An arginine, long and positively charged, sits beside a leucine on a helix at the site we're looking at. The target is a nonstructural protein from unclassified Microviridae, possibly just one domain of it, and the binder is a nanobody.

Target sequence: MILQIFSVRDVQAEAFMQPFFAPAIGAALRSLTDAVNDEKHEFSKHSSDYTLYHLGSFDDNTGMVIPEDTPKRIISCLELVMKTTN

Starting nanobody: QVQLAESGGGLVQPGGSLRLSCSASGGTFDSHYSGWYRQAPGKQRELVASIFGTGDIKTNYADSVKGRFTISRDNVEKRVYLEMNNLKPEDTAVYYCNALVDDDLYWGQGTQVTVSS

Modelled complex:
């Protein structure tokens, strides 16, 4: 199976956070949207500081990692915030 | 070269309805994710509705539009829709779609929606 490798970049830390895997960009977006809209999650508190990147792929049969030439920007966490009342 | 285009915007009176459409060109539209966003003057762009998946569909809505707006997707016509009912002046904004096309995320150019008497 080919897994995609993602990371969230924290602008304040000027660093990429621990990467994570998902089968596709859509799955990563679903998980990130849930995190951004969870009041207990770090991403909900300063969403404009966090941006999703695609880093590469991983083949779980061969163990090979195929990186992007450079991290590919996907979307800011700010763009995933669902406004609530107040 | 992939491009997304929004249509269906315009001027409408309070209480009215509009149906926005988003289509893709230059790629294969079979998206597991699409979203509708809006940006009012002087405000940040906000997510209005999102739709995930092709089999087990999940939709999400901002509280301000829940019950009034419906996001849907037609994989045959290769379009994403936002059906907007009971429109209010605070819904006035430029509306943008984004969607996955060929496993990449693209944004449209926006369509103006104005709710005013």
């Amino acid at each position: 199976m080919i897994l995609q490798i993602f990371s969230v970049r924290d602008v304040q830390a000027e660093a990429f956070m621990q990467p994570f895997f998902a089968p596709a960009i859509g799955a990563a977006l679903r998980s990130l949207t849930d995190a951004v809209n969870d009041e207990k999650h770090e991403f909900s508190k300063h969403s404009s500081d966090y941006t999703l990147y695609h880093l590469g792929s991983f083949d779980d049969n061969t163990g090979m990692v195929i990186p992007e030439d450079t991290p590919k920007r996907i979307i800011s966490c700010l763009e995933l915030v669902m406004k609530t009342t107040n | 070269q992939v491009q997304l285009a929004e249509s269906g915007g315009g001027l409408v009176q309070p209480g009215g309805s509009l149906r926005l459409s988003c289509s893709a060109s230059g790629g294969t539209f079979d998206s597991h994710y699409s979203g509708w966003y809006r940006q009012a003057p002087g405000k940040q762009r906000e997510l209005v509705a999102s739709i995930f998946g092709t089999g087990d569909i999940k939709t999400n809505y901002a509280d301000s539009v829940k019950g009034r707006f419906t996001i849907s997707r037609d994989n045959v016509e290769k379009r994403v829709y936002l059906e907007m009912n009971n429109l209010k002046p605070e819904d006035t904004a430029v509306y943008y779609c984004n969607a996955l096309v060929d496993d990449d995320l693209y944004w449209g150019q926006g369509t103006q929606v104005t709710v005013s008497s």

Every structure and outcome here is computed, not measured in an assay. Numbering runs sequentially along each chain rather than following an antibody scheme. All swaps are in the nanobody, each applied to the running best. The starting design has no reliably predicted pose.

## Trial 1: Tyr33Val + Asn98Tyr

The predicted verdict on Tyr33Val + Asn98Tyr is reduced binding. CDR1 trades an aromatic ring for a small branched side chain, while CDR3 gains a ring. Neither design docks reliably, so contacts can't explain the drop. The starting design stays.

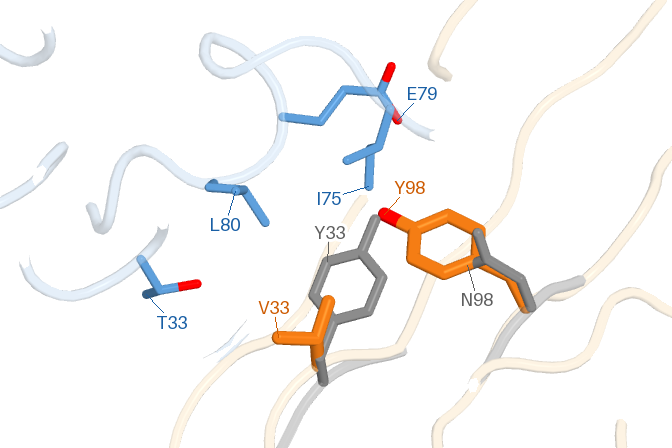
Tyr33Val + Asn98Tyr with target Thr33, Ile75, Glu79 and Leu80, the old binder laid onto the new pose; old side chains are gray, new ones orange and target residues blue. The close-ups each come from a single predicted structure, whose polar contacts are dashed; the text goes by what most predictions agree on, which may be fewer bonds.

## Trial 2: Lys58Arg + Asp104Leu

Lys58Arg + Asp104Leu likely makes a looser binder. The CDR2 swap preserves a positive charge, and the CDR3 swap removes a negative one. Again there is no trustworthy pose to interpret, and neither swap is kept.

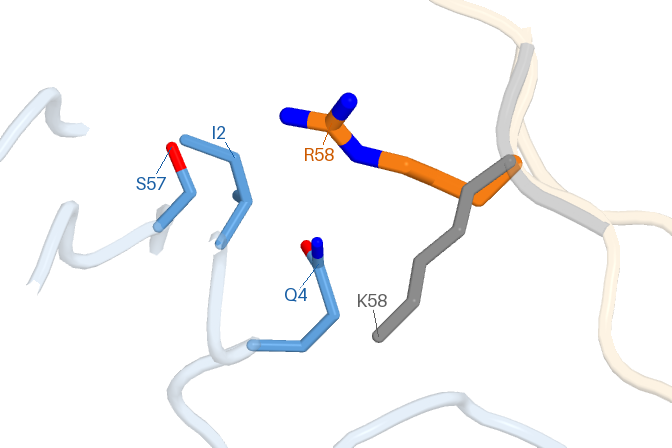
Lys58Arg with target Ile2, Gln4 and Ser57, the old binder laid onto the new pose.

## Trial 3: Ser50Val

The Ser50Val variant should bind more tightly than the running best. A credible pose now appears, with Val50 in CDR2 grazing target Met82. Valine plausibly suits that greasy neighbor better than serine's hydroxyl, though so light a touch hardly explains the whole change. Val50 carries forward.

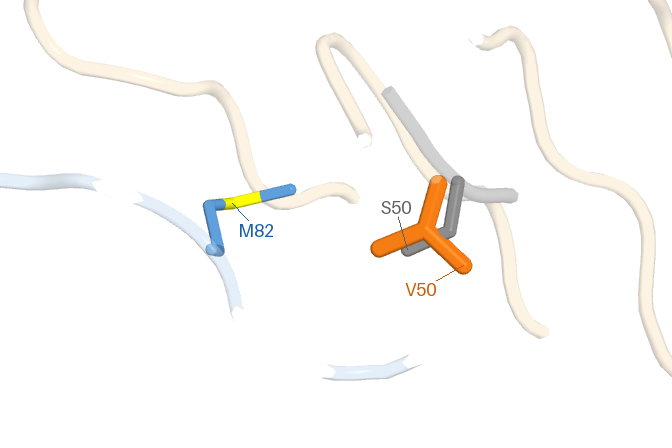
Ser50Val with target Met82.

## Trial 4: Phe52His

With Phe52His, the modelled interface binds worse. Phe52 in CDR2 rests against Arg30 and Thr33 on the target helix, whereas His52 meets target Leu80 and Met82 in a different pose. The smaller, more polar ring may hold the helix less well. Phe52 stays.

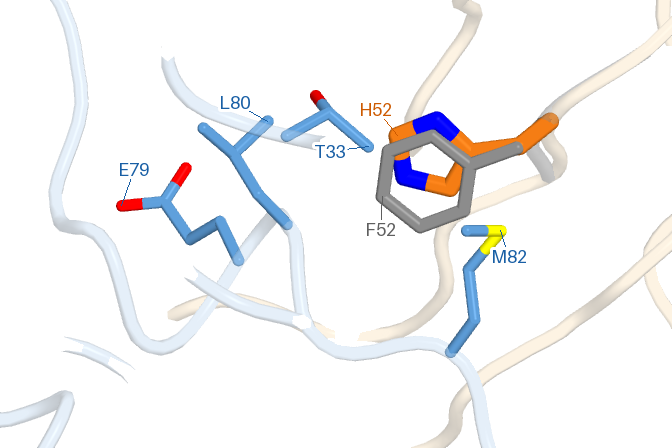
Phe52His with target Thr33, Glu79, Leu80 and Met82, the old binder laid onto the new pose.

## Trial 5: Phe52His + Asp104Tyr

Against the running best, Phe52His + Asp104Tyr shows a large predicted loss of affinity. The pose becomes unreliable. Besides changing the ring at 52, this removes the CDR3 carboxylate that forms a salt bridge with target Lys72. Phe52His alone costs less, suggesting that Asp104Tyr adds damage. Both are dropped.

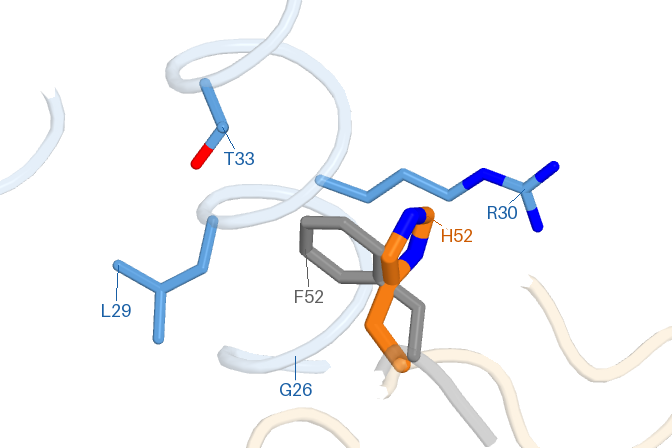
Phe52His with target Gly26, Leu29, Arg30 and Thr33, the variant laid onto the earlier pose.

## Trial 6: Asp104Trp + Leu105Val

With Asp104Trp + Leu105Val, affinity is expected to fall sharply. In the running best, these CDR3 residues engage a target strand: Asp104 pairs with Lys72, and Leu105 lies against Ile74 and Ile75. Tryptophan can't supply the charge and valine has less reach, so either could explain why no dependable pose remains. Neither is kept.

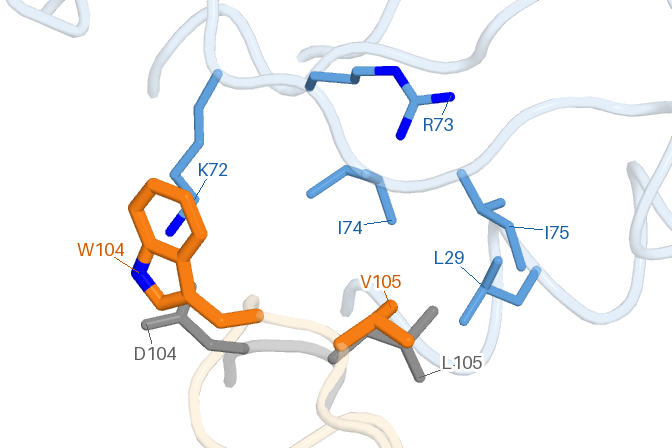
Asp104Trp + Leu105Val with target Leu29, Lys72, Arg73, Ile74 and Ile75, the variant laid onto the earlier pose.

## Trial 7: Thr54Trp + Leu105Ile

The computed verdict on Thr54Trp + Leu105Ile is greatly improved binding. Thr54 in CDR2 has no consistent contact, but Trp54 covers target Pro23, Ala24 and Ala27, small nonpolar residues that leave room for a broad ring. Ile105 only brushes target Leu29, Ile74 and Ile75. Meanwhile, binder Phe52 gains packing against Leu29 and binder Leu100 loses it.

The new tryptophan contacts are a tempting explanation, but this trial doesn't separate the swaps. Both carry forward.

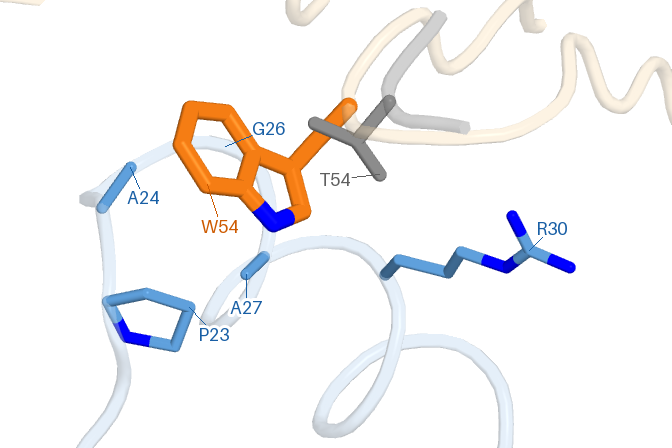
Thr54Trp with target Pro23, Ala24, Gly26, Ala27 and Arg30.

## Trial 8: Val50Ser

Val50Ser likely loosens binding relative to the running best. Either side chain only skims target Met82, but with serine, the binder's framework Asn60 loses its packing against that methionine. Valine may therefore help by positioning its surroundings. Val50 stays.

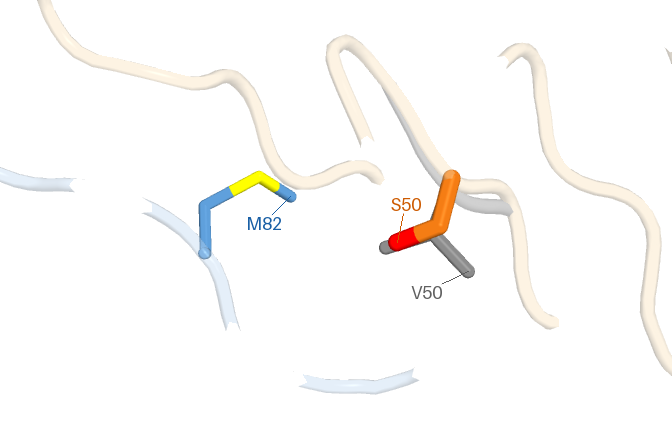
Val50Ser with target Met82.

## Trial 9: Tyr33Gly

The Tyr33Gly variant should bind far less tightly. The CDR1 tyrosine spans target Leu29 and Leu80, and with glycine there is no convincing pose. Removing the ring probably leaves a gap between the leucines and may also make the loop floppier. Tyr33 stays.

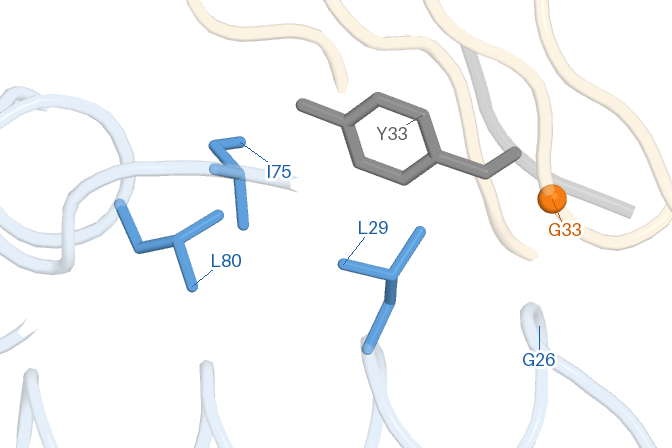
Tyr33Gly with target Gly26, Leu29, Ile75 and Leu80.

## Trial 10: His32Gly + Tyr33Phe

For His32Gly + Tyr33Phe, the interface is predicted to bind better. Position 32 in CDR1 just grazes target Gly26, before and after. Phe33 keeps the contacts with target Leu29 and Leu80, and binder Ile105 now settles against target Ile75. Shedding a hydroxyl may suit these hydrophobic surroundings, or glycine may let the loop adjust; we can't tell which. Both carry forward.

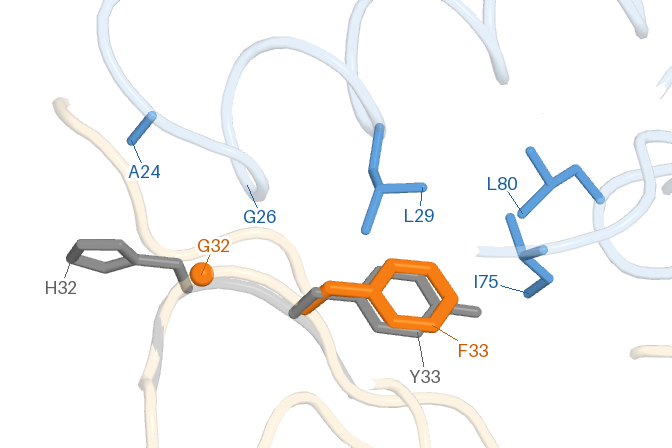
His32Gly + Tyr33Phe with target Ala24, Gly26, Leu29, Ile75 and Leu80.

## Trial 11: Gly32Trp + Trp54Thr

Compared with the running best, Gly32Trp + Trp54Thr shows a steep loss of computed affinity. Trp32 reaches target Leu29 and Arg30 in a changed pose, while Thr54 gives up the patch at target Pro23, Ala24 and Ala27. Crowding at 32, lost coverage at 54, or both could be responsible. The pair is discarded.

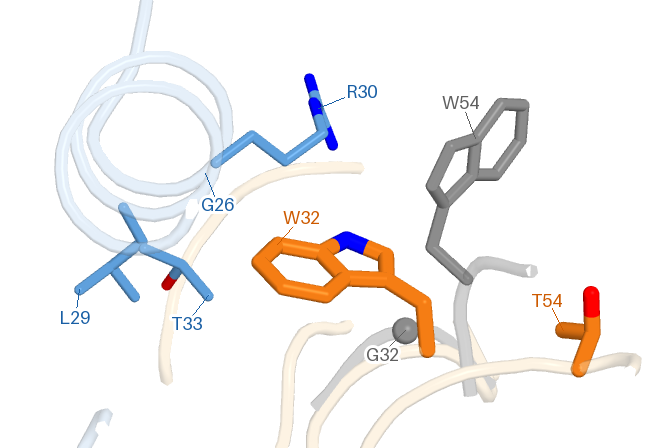
Gly32Trp + Trp54Thr with target Gly26, Leu29, Arg30 and Thr33, the old binder laid onto the new pose.

## Trial 12: Leu100Met

With Leu100Met, predicted affinity decreases. In the running best, Leu100 in CDR3 contacts target Ile25 and, once again, Leu29. Methionine touches both too, so the contacts don't explain the loss. Perhaps branched leucine fits more snugly than a flexible chain. Leu100 stays.

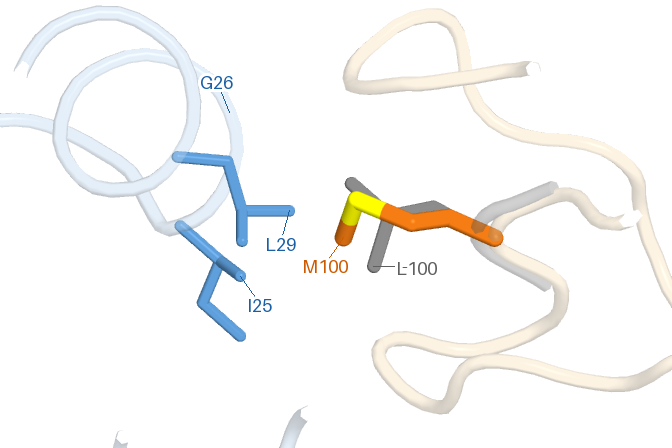
Leu100Met with target Ile25, Gly26 and Leu29.

## Trial 13: Phe52Arg

The modelled verdict on Phe52Arg is much weaker binding. Phe52 sits against target Leu29, Arg30 and Thr33, whereas the arginine variant finds no reliable pose. A positive charge beside a leucine and another arginine is probably a poor substitute for a nonpolar ring. Phe52 stays.

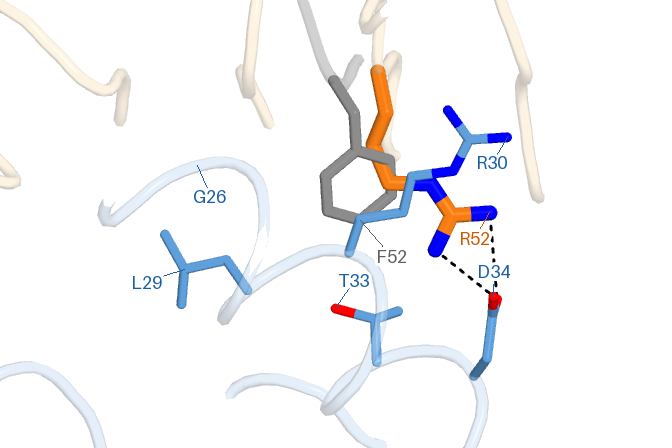
Phe52Arg with target Gly26, Leu29, Arg30, Thr33 and Asp34.

## Trial 14: Val50Pro + Phe52Leu

Val50Pro + Phe52Leu likely gives a far looser binder. Pro50 makes fuller contact with target Met82, but Leu52 retains only target Thr33, losing Leu29 and Arg30. Binder Trp54 also comes away from target Pro23, Ala24 and Ala27. Proline's backbone constraint or leucine's smaller surface could be displacing CDR2. Neither is kept.

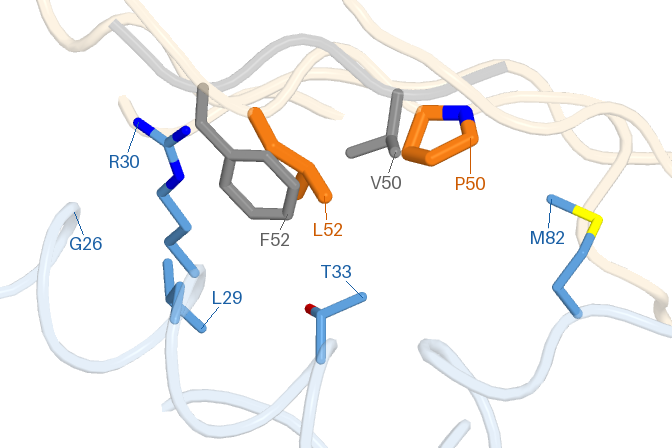
Val50Pro + Phe52Leu with target Gly26, Leu29, Arg30, Thr33 and Met82.

## Trial 15: Trp54Pro + Leu100Met

The Trp54Pro + Leu100Met variant should bind much less tightly. Pro54 makes no lasting contact where tryptophan covers target Pro23, Ala24 and Ala27, and Met100 holds target Ile25 but not Leu29. Leu100Met alone is milder, which points to an extra cost from losing the tryptophan or stiffening the loop. Both are dropped.

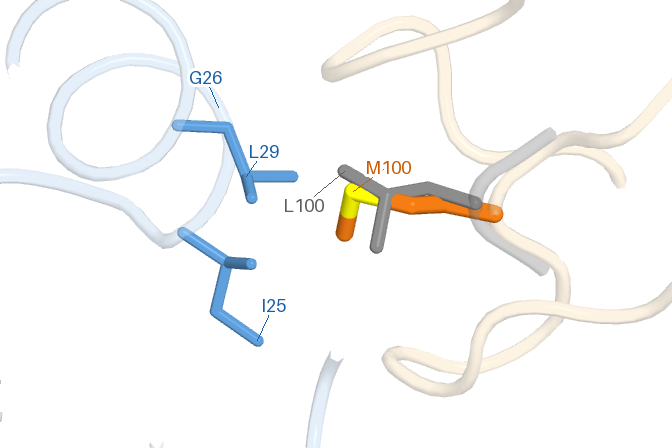
Leu100Met with target Ile25, Gly26 and Leu29.

## Trial 16: Asp103Thr

For Asp103Thr, the predicted interface binds about the same. Both CDR3 residues contact target Ile25 and make a backbone hydrogen bond with target Lys72. Threonine adds another hydrogen bond to Lys72 without a clear benefit, so the charge at 103 seems dispensable. The running best keeps Asp103.

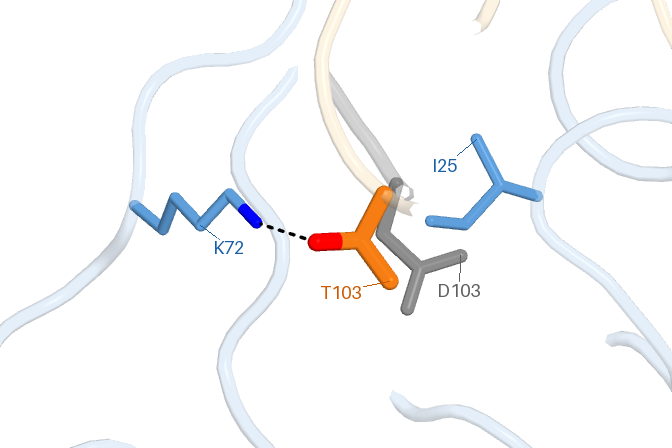
Asp103Thr with target Ile25 and Lys72.

## What this target wants

The overall best comes from trial 10 and carries His32Gly + Tyr33Phe + Ser50Val + Thr54Trp + Leu105Ile. It has a confidently modelled interface and is predicted to bind far better than the start.

Final nanobody: QVQLAESGGGLVQPGGSLRLSCSASGGTFDSGFSGWYRQAPGKQRELVAVIFGWGDIKTNYADSVKGRFTISRDNVEKRVYLEMNNLKPEDTAVYYCNALVDDDIYWGQGTQVTVSS

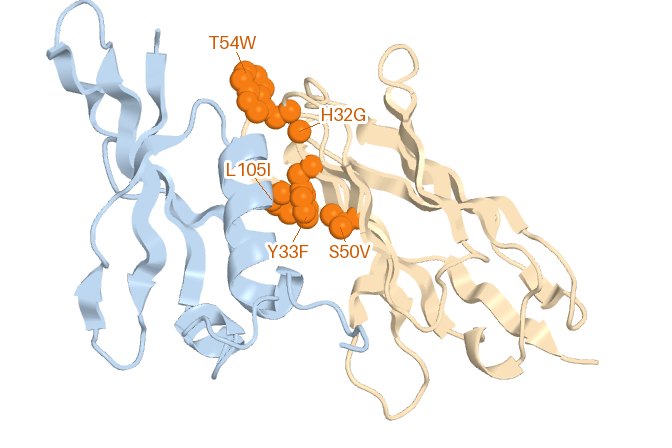
The whole final complex, with the target pale blue, the binder pale orange and side chains that differ from the start as orange spheres.

The predictions favor three aromatic side chains on the binder: Phe33 across target Leu29 and Leu80, Phe52 against target Leu29, Arg30 and Thr33, and Trp54 over target Pro23, Ala24 and Ala27. Branched hydrophobic residues support them, with Val50 near target Met82, Leu100 on target Ile25 and Leu29, and Ile105 on target Ile74 and Ile75. Gly32 and Ile105 arrive with other swaps, so their own contributions are uncertain.

Around that core, the models favor keeping Asp104 opposite target Lys72, although it is never changed alone. Binder Arg45 and Lys58 form salt bridges with target Glu79 and Asp34, respectively, and framework Tyr37, Leu47, Asn60, Asp63 and Trp107 line the target stretch from Glu79 to Thr85. None of these is tested singly either.

On the binder, the predictions argue against stripping the ring from 33 or 54, putting histidine or arginine at 52, and using serine at 50 or methionine at 100. Proline in CDR2 and bulk at 32 look risky, though both are seen only in paired swaps.